The target is the 15 domain protein from Planococcaceae.

Target sequence: MKKMLLTDEQVTKLMMINNEVITTEKTEHYKMLAPIYFDTAVEYCNNPAITIDNALVFIAKAIQYYTNHAGLTSRSGGTVSYAYTTDLPTAVLLPLKPFKKLRW

Starting antibody Fv, with VH and VL each numbered sequentially: VH: QVQLVQSGAEVKKPGASVKVSCKASGYTFTDYYINWMRQAPGQGLEWMGWIDPEDGETTYADKFQGRVTFTLDTSISTAYMELSRLRSDDTAVYYCARPLGFQEEKVEQKWGQGTLVTVSS VL: DVVMTQSPLSLPVTLGQPASISCRSSQSLVASSGYNLLHWYLQKPGQSPQLLIYLASNRAWGVPDRFSGSGSGTDFTLKISRVEAEDVGVYYCMQFFEDPPTFGQGTKLEIK

Structure prediction before any mutation:
């Protein structure tokens, strides 16, 4: 999987969207998960032209969803990669709708 | 079979307007943007803008802002480009094009056949 | 605006021989996704442009495998392994990394 590095400003925006108290631990958590969900956005939209800024709201919501559900299922650790990409609810995916078609 | 069929050639005087049609078939019209380009005789290609038939949203290249208008008639799967206050340097072949479809197994992009617009006194 | 520069602008080729066309952009075309946002087109005499290569290296549906695209960032190449008579026309690269999308000047391929 090819990871795209987000800028510090982009990571801060993700945390602000989620009303996070900014700590080193949470910042590193966001830095780890954000590229994974950006790749999910590229795949879901089937759109290689999507930018990180286009996907910020989705990425923030996806991280929040994962965090809120990580303690609810004891099996999620064994299939964490699967949960990242295939179990997101429609409401979390909705911010990506405008980017599901390529202009060229 | 995806097709874009454009209206016929036009001859206009400076200061007039022209409206070129682009009729789509073989796909769901509202699923794809329509790009507009032009090509002056013996020259390269120049992008004019796009329209999203789903909601009518448009973007115009800065060069054409204020002179070009894109419209739609979704009931007949047709896009229109109107260029006003024509000048002699607007003489070109005008093209509509549908983007490629990443969700399709057969990745292709379709262009209309082109519409020659000649602006002369 | 991103400037696309093609080389050569005129390309006479003997039938059955390889051909190579270069396209250079004034800035990197690599998107956040890792894809290069560049297409190649052929405009045959009297016809509208047709898509040959999308995203720098992928053949469009129906394009013969003698056509290939390569390159990344600012430097891109279209290759034809064995030129056929039907390959005559003007070849364009086009970037869509940023608005406005822009085309190269074109490379006119002719049979000697």
């Amino acid at each position: 999987m090819k990871k795209m590095l987000l800028t510090d400003e982009q990571v801060t925006k993700l945390m602000m969207i989620n009303n996070e108290v900014i700590t080193t631990e949470k910042t590193e958590h966001y830095k780890m998960l954000a590229p994974i969900y950006f790749d999910t956005a590229v795949e879901y939209c089937n759109n290689p032209a999507i930018t990180i800024d286009n996907a910020l709201v989705f990425i923030a919501k996806a991280i929040q969803y994962y965090t809120n559900h990580a303690g609810l299922t004891s099996r999620s650790g064994g299939t964490v990669s699967y949960a990242y990409t295939t179990d997101l609810p429609t409401a979390v995916l909705l911010p990506l709708k405008p980017f599901k078609k390529l202009r060229w | 079979q995806v097709q874009l069929v454009q209206s016929g050639a036009e001859v206009k005087k400076p200061g007039a307007s022209v409206k070129v049609s682009c009729k789509a078939s073989g796909y769901t019209f509202t699923d794809y943007y329509i790009n507009w380009m032009r090509q002056a005789p013996g020259q390269g290609l120049e992008w004019m803008g796009w329209i999203d038939p789903e909601d009518g949203e448009t973007t115009y290249a800065d060069k054409f802002q204020g002179r070009v208008t894109f419209t739609l008639d979704t009931s007949i799967s047709t896009a229109y480009m109107e260029l006003s206050r024509l000048r002699s340097d607007d003489t070109a072949v005008y093209y509509c094009a549908r983007p490629l479809g990443f969700q399709e197994e057969k990745v292709e992009q379709k262009w209309g056949q082109g519409t020659l617009v000649t602006v002369s006194s | 605006d991103v400037v696309m520069t093609q080389s050569p602008l005129s390309l006479p080729v003997t039938l059955g021989q390889p051909a190579s066309i270069s396209c250079r952009s004034s800035q990197s075309l690599v998107a956040s996704s890792g894809y290069n946002l560049l297409h190649w087109y052929l405009q045959k005499p009297g016809q509208s442009p047709q898509l040959l290569i999308y995203l720098a290296s992928n053949r469009a549906w129906g394009v013969p495998d003698r056509f290939s695209g390569s390159g990344s960032g600012t430097d891109f190449t279209l290759k034809i392994s064995r030129v056929e008579a039907e390959d005559v026309g003007v070849y364009y690269c086009m970037q869509f990394f940023e608005d406005p999308p822009t085309f190269g000047q074109g490379t006119k391929l002719e049979i000697k």

Every structure and outcome here reflects a computed view of the interface, and none is a lab measurement.

## Variant 1: VH P99M + F102H

The VH P99M + F102H mutant should bind the target about as well as the starting design, which stays in place. In CDR-H3, methionine keeps the proline's contacts with target R103 and W104 but loses target L102. Histidine only grazes target N46, whereas the phenylalanine lies against target N46, P48 and L102. Losing that packing at no clear cost suggests the phenyl ring is dispensable.

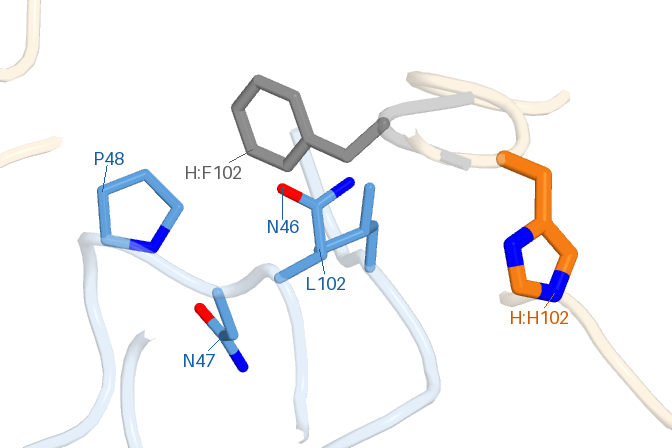
VH F102H beside target N46, P48 and L102, with the old side chain in gray, the new one in orange and target residues in blue. These views use one predicted model apiece and draw its polar contacts as dashes; the discussion ignores those that don't recur across predictions.

## Variant 2: VH Q109Y

With VH Q109Y in place, predicted binding stays level. The CDR-H3 glutamine hydrogen-bonds to the backbone of target W104, while tyrosine packs against that residue instead. VH W50 also gains contact with this tryptophan, and VH L100 loses its backbone hydrogen bond to it. The gains and losses may cancel, and the mutation is not kept.

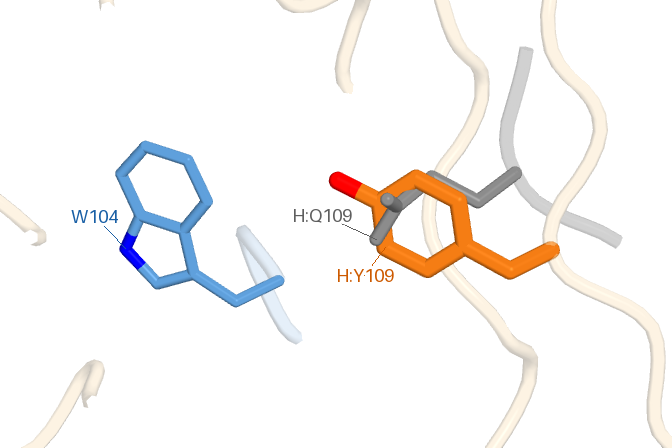
VH Q109Y next to target W104.

## Variant 3: VL L37V

After VL L37V, the modelled interface is less stable. The CDR-L1 leucine rests against target A49, and valine, one carbon shorter, may not reach it. That remains an inference, since the variant has no reliable predicted pose.

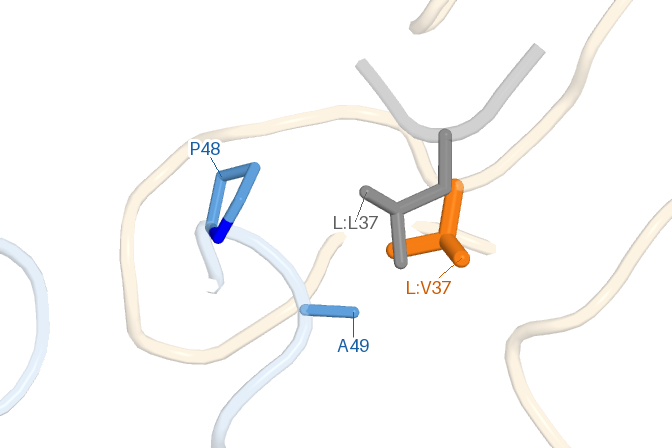
VL L37V with target P48 and A49.

## Variant 4: VL A31F

VL A31F is expected to lower affinity for the target. This CDR-L1 alanine only brushes target M4 and P48. A light contact need not mean there is space to fill, and a phenyl ring may crowd the loop, though its placement is too uncertain to tell.

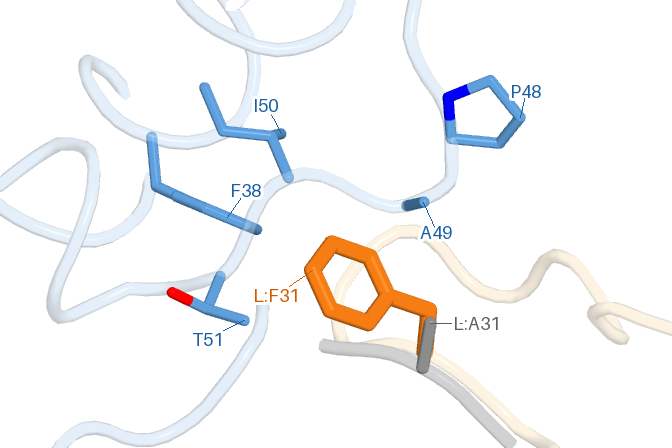
VL A31F laid onto the earlier design's pose, near target F38 and P48 through T51.

## Variant 5: VH Y33E + Q103T

The prediction is that VH Y33E + Q103T weakens binding. The CDR-H1 tyrosine lies across target K101, L102 and R103, while the CDR-H3 glutamine hardly meets target N46. Glutamate could complement the nearby positive charges, but it gives up a broad aromatic face. That loss is a plausible cause, although the mutations come together and the new contacts are unresolved.

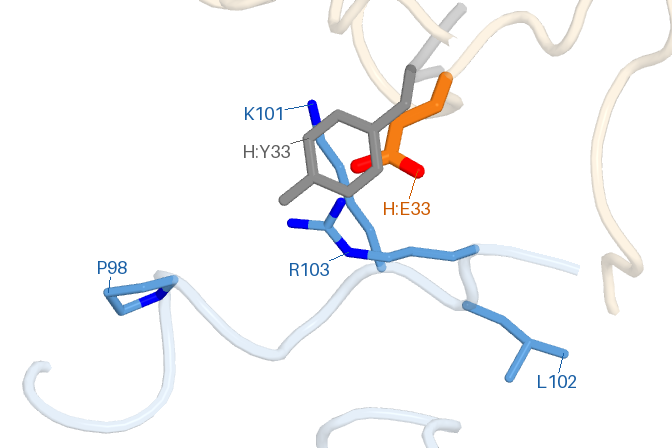
VH Y33E among target P98, K101, L102 and R103.

## Variant 6: VH F102L

Computed affinity following VH F102L turns out higher, making this the best design so far. The phenylalanine touches target N46, P48 and L102 and hydrogen-bonds to N46 through its backbone. Leucine keeps only the packing against target P48, so the contacts alone do not explain the gain. A smaller aliphatic group may simply sit more comfortably against this loop. VH L102 is carried forward.

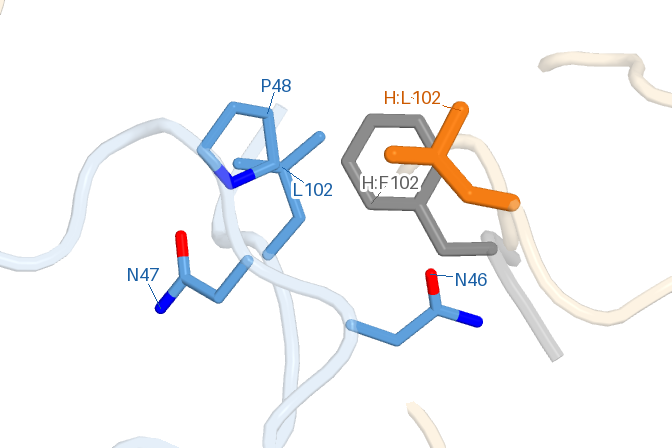
VH F102L with target N46, N47, P48 and L102.

## Variant 7: VH W50D + VL L37F

The VH W50D + VL L37F mutant is predicted to bind far less avidly than the best design so far. The CDR-H2 tryptophan normally supports target R103, and the CDR-L1 leucine meets target A49. Aspartate removes a large packing surface, while phenylalanine adds bulk beside the target loop. No dependable pose emerges, and either change could be responsible.

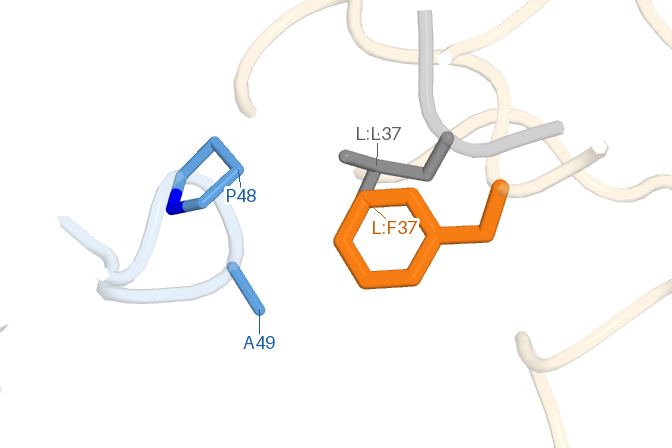
VL L37F beside target P48 and A49.

## Variant 8: VH Y32W + VL S32T

With VH Y32W + VL S32T in place, predicted binding falls. VH Y32 only skims target K101, whereas VL S32 sits against target F38 and I52, both in helices. Threonine's branch close to the backbone may fit poorly there, or the larger tryptophan may disturb CDR-H1. The modelled complex is too uncertain to separate these ideas.

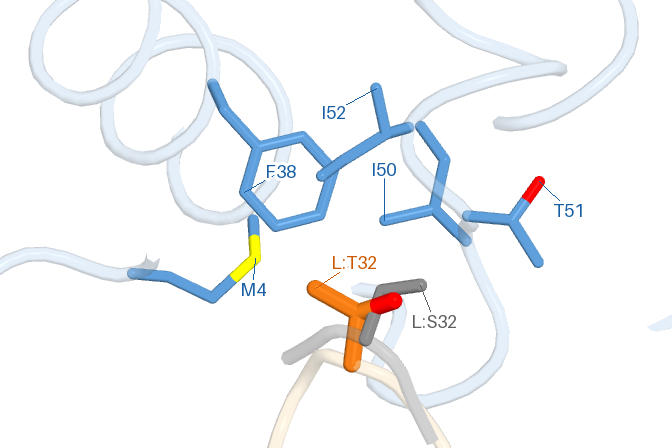
VL S32T near target M4, F38, T51 and I52.

## Variant 9: VH N35P

After VH N35P, the modelled interface is about as stable as before, and the mutation is not kept. Proline preserves the asparagine's packing against target W104 but cannot make its hydrogen bond to the backbone of target R103. Meanwhile, VH W50 gains contact with target W104, and VH L100 loses touch with target L102. The hydrogen bond appears expendable, at least with this repacking.

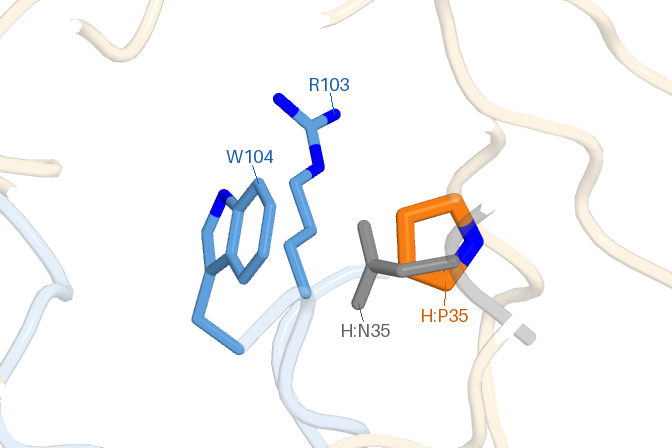
VH N35P with target R103 and W104.

## Variant 10: VH D31P + VL S32R

VH D31P + VL S32R is expected to lower affinity sharply. The CDR-H1 aspartate makes only glancing contact with target K101, but proline could reshape its loop. Arginine puts a long, positive side chain where serine meets the hydrophobic target F38 and I52. Both are plausible liabilities, and there is no trustworthy pose to inspect.

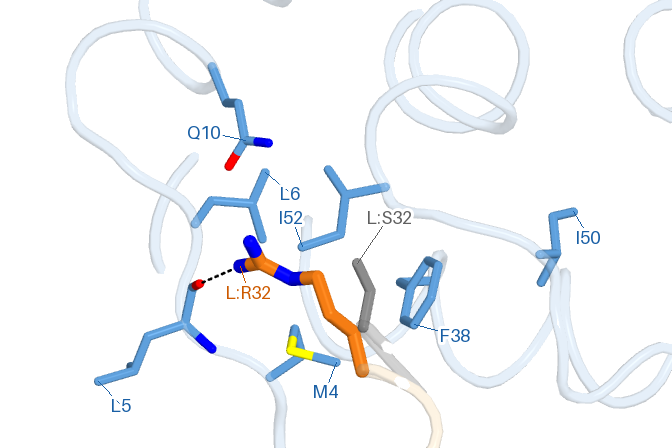
VL S32R among target M4, Q10, F38 and I52.

## Variant 11: VH L100V + VL S32M

The prediction is that VH L100V + VL S32M weakens binding. VH L100 touches target L102 and W104 and shares a backbone hydrogen bond with the latter, an arrangement that branched valine might strain. Methionine suits target F38 and I52 chemically but may be too long for the serine's spot. The new contacts cannot be assigned with confidence.

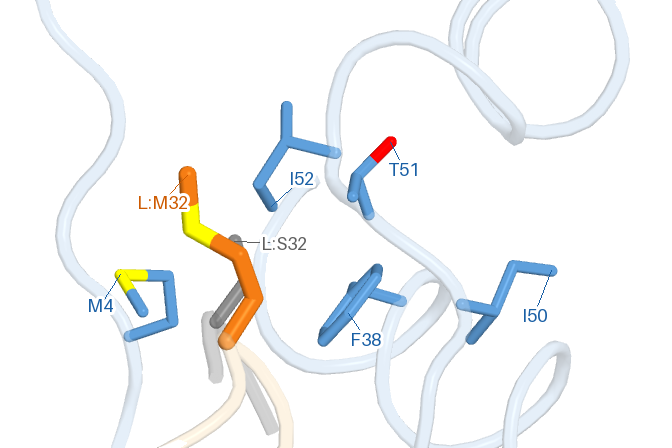
VL S32M near target M4, F38, T51 and I52.

## Variant 12: VL M94F

Computed affinity following VL M94F turns out lower. Both side chains pack against target W104 from CDR-L3, so the contacts give no explanation. One possibility is that flexible methionine molds around the indole ring better than a rigid phenyl group does.

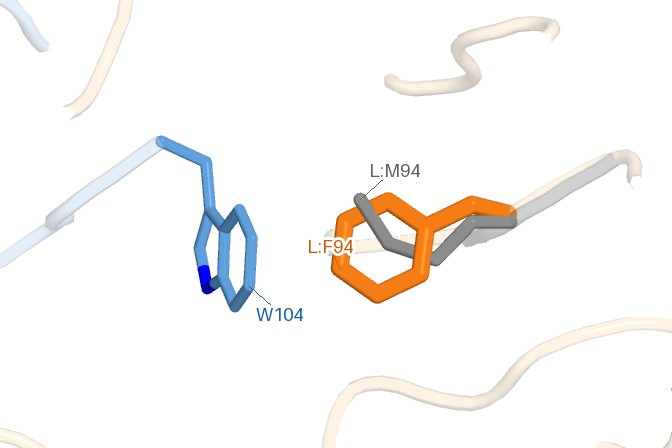
VL M94F beside target W104, with the old binder laid onto the new pose.

## Variant 13: VL S32R

The VL S32R mutant is predicted to bind far less avidly than the best design so far. Arginine alone is therefore enough for a large drop, without the proline of variant 10. Its length, its positive charge or both probably suit the surface at target F38 and I52 poorly, although the prediction settles on no clear arrangement.

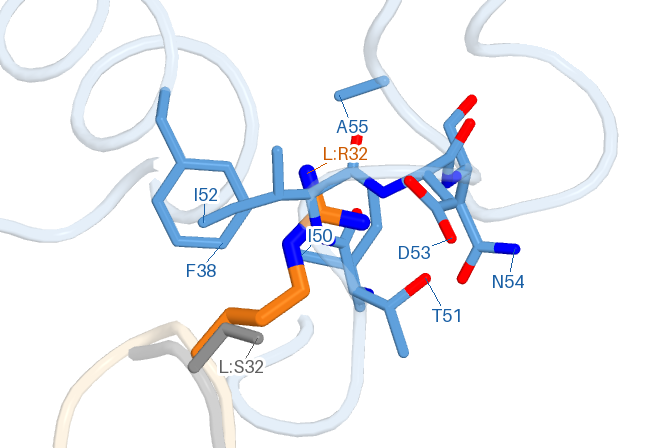
VL S32R laid onto the earlier design's pose, near target F38 and I50 through A55.

## Variant 14: VH Y33Q + Q109V

With VH Y33Q + Q109V in place, predicted binding falls. VH Q33 touches target K101 and hydrogen-bonds to its backbone, but lacks the tyrosine's contact with target R103. Valine loses the hydrogen bond from VH position 109 to the backbone of target W104, and VH L100 loses its own.

CDR-H3 picks up contacts with target N46 and E43, while VH L102 leaves target P48 and VL S32 leaves target F38. The interface seems to shift without recovering what it gives up.

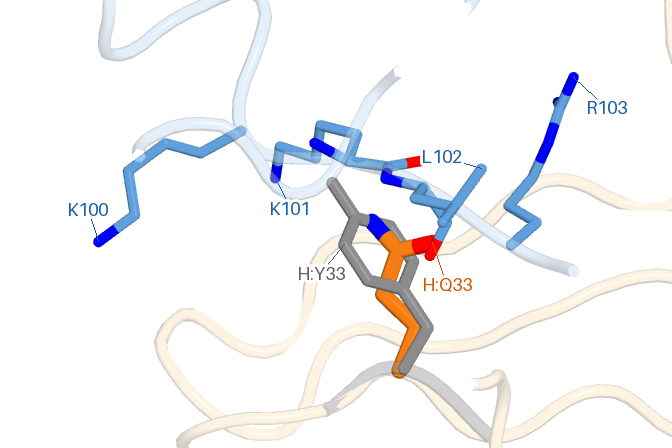
VH Y33Q with target K100 through R103, the old binder laid onto the new pose.

## Variant 15: VH Y33A + VL F96H

After VH Y33A + VL F96H, the modelled interface is less stable. Alanine trades the tyrosine's contacts with target K101 and R103 for packing and a backbone hydrogen bond with target L102. Histidine, though more polar than phenylalanine, still meets target W104.

Target K101 loses its hydrogen bond to VH T30 and its salt bridges to VH D52 and E54. A new bridge to VH E57 and new CDR-H3 hydrogen bonds to target N46 apparently do not compensate. This again points to VH Y33 without isolating it.

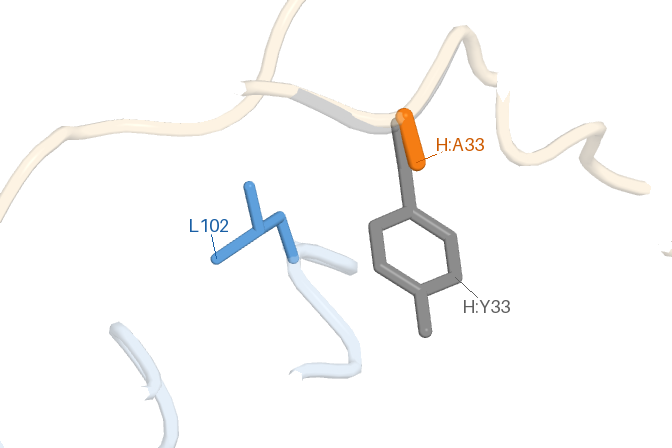
VH Y33A beside target L102, with the old binder laid onto the new pose.

## Variant 16: VH L100G + VL S32D

VH L100G + VL S32D is expected to raise affinity greatly, and both mutations are carried forward in the new best design so far. Aspartate keeps the serine's contacts with target F38 and I52, adds target T51 and hydrogen-bonds to the backbone of I52. A short hydrogen-bond acceptor suits an exposed backbone, which may be why it fares differently from threonine, methionine and arginine.

Glycine gives up nearly all of the leucine's contact with target L102 and W104, and VH Q109 loses its hydrogen bond to the latter. Elsewhere, VH D52 gains packing against target K101, and VL L37 against target P48. Glycine may let CDR-H3 relax, but the credit belongs to the pair.

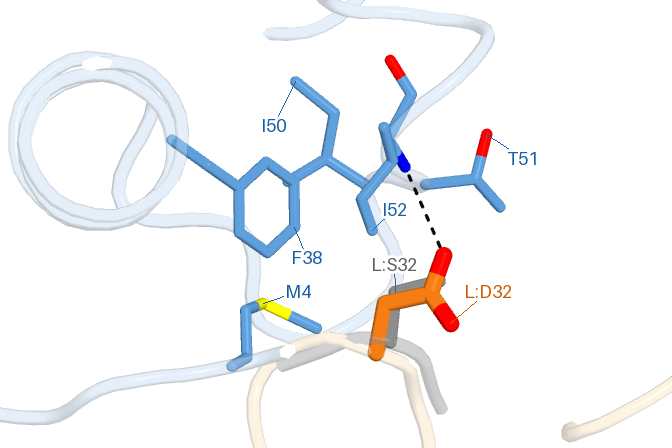
VL S32D near target M4, F38, T51 and I52.

## Variant 17: VH W50L + E54Q

The prediction is that VH W50L + E54Q leaves binding essentially unchanged, and neither mutation is kept. Leucine packs against target R103 as the tryptophan does, and glutamine replaces the salt bridge to target K101 with a hydrogen bond. Each preserves its role in CDR-H2, which may explain the tolerance.

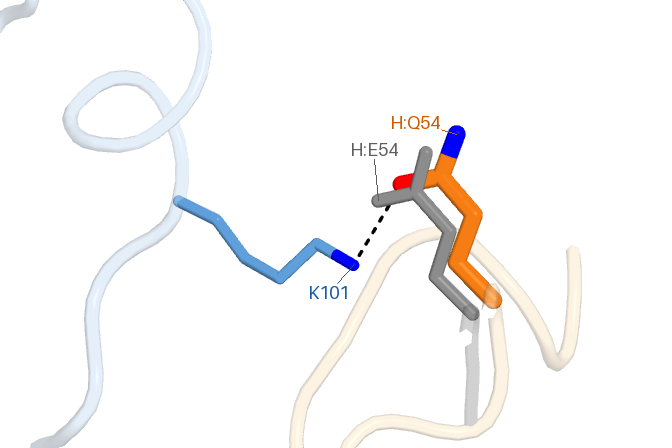
VH E54Q next to target K101.

## What this target wants

The best design overall is variant 16, carrying VH L100G + VH F102L + VL S32D. It is predicted to bind far better than the start, with moderate confidence in the modelled interface.

Final sequence: VH: QVQLVQSGAEVKKPGASVKVSCKASGYTFTDYYINWMRQAPGQGLEWMGWIDPEDGETTYADKFQGRVTFTLDTSISTAYMELSRLRSDDTAVYYCARPGGLQEEKVEQKWGQGTLVTVSS VL: DVVMTQSPLSLPVTLGQPASISCRSSQSLVADSGYNLLHWYLQKPGQSPQLLIYLASNRAWGVPDRFSGSGSGTDFTLKISRVEAEDVGVYYCMQFFEDPPTFGQGTKLEIK

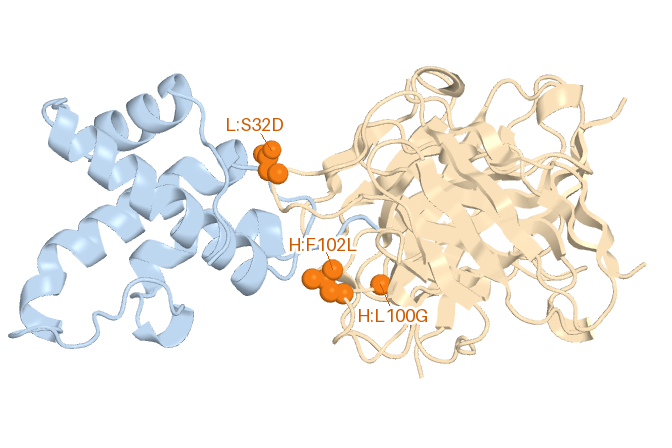
The final complex, with the target in pale blue, the binder in pale orange and the side chains that differ from the start as orange spheres.

The predictions favor a binder that holds two patches. The first is the target's tail, K101 to W104. Target W104 is surrounded by the mostly hydrophobic VH N35, M37, W47 and P99 and VL M94, F96 and P101, with methionine preferred over phenylalanine at VL 94. Target K101 pairs with acidic VH D52 and E54, and target R103 with VL D99. VH Y33 spans both basic residues and looks worth keeping, since every variant replacing it fares worse, though always alongside another mutation. A hydrophobic leucine at VH 50 and a polar glutamine at VH 54 are tolerated together.

The second patch runs from target F38 to I52 and meets CDR-L1, including VL S33 and Y35, along with VL L55 and VH L102. Here the predictions favor leucine at both VH 102 and VL 37, a small residue at VL 31, and aspartate at VL 32 in combination with glycine at VH 100. They argue against shortening VL L37 and against long or bulky replacements in CDR-L1, above all arginine at VL 32.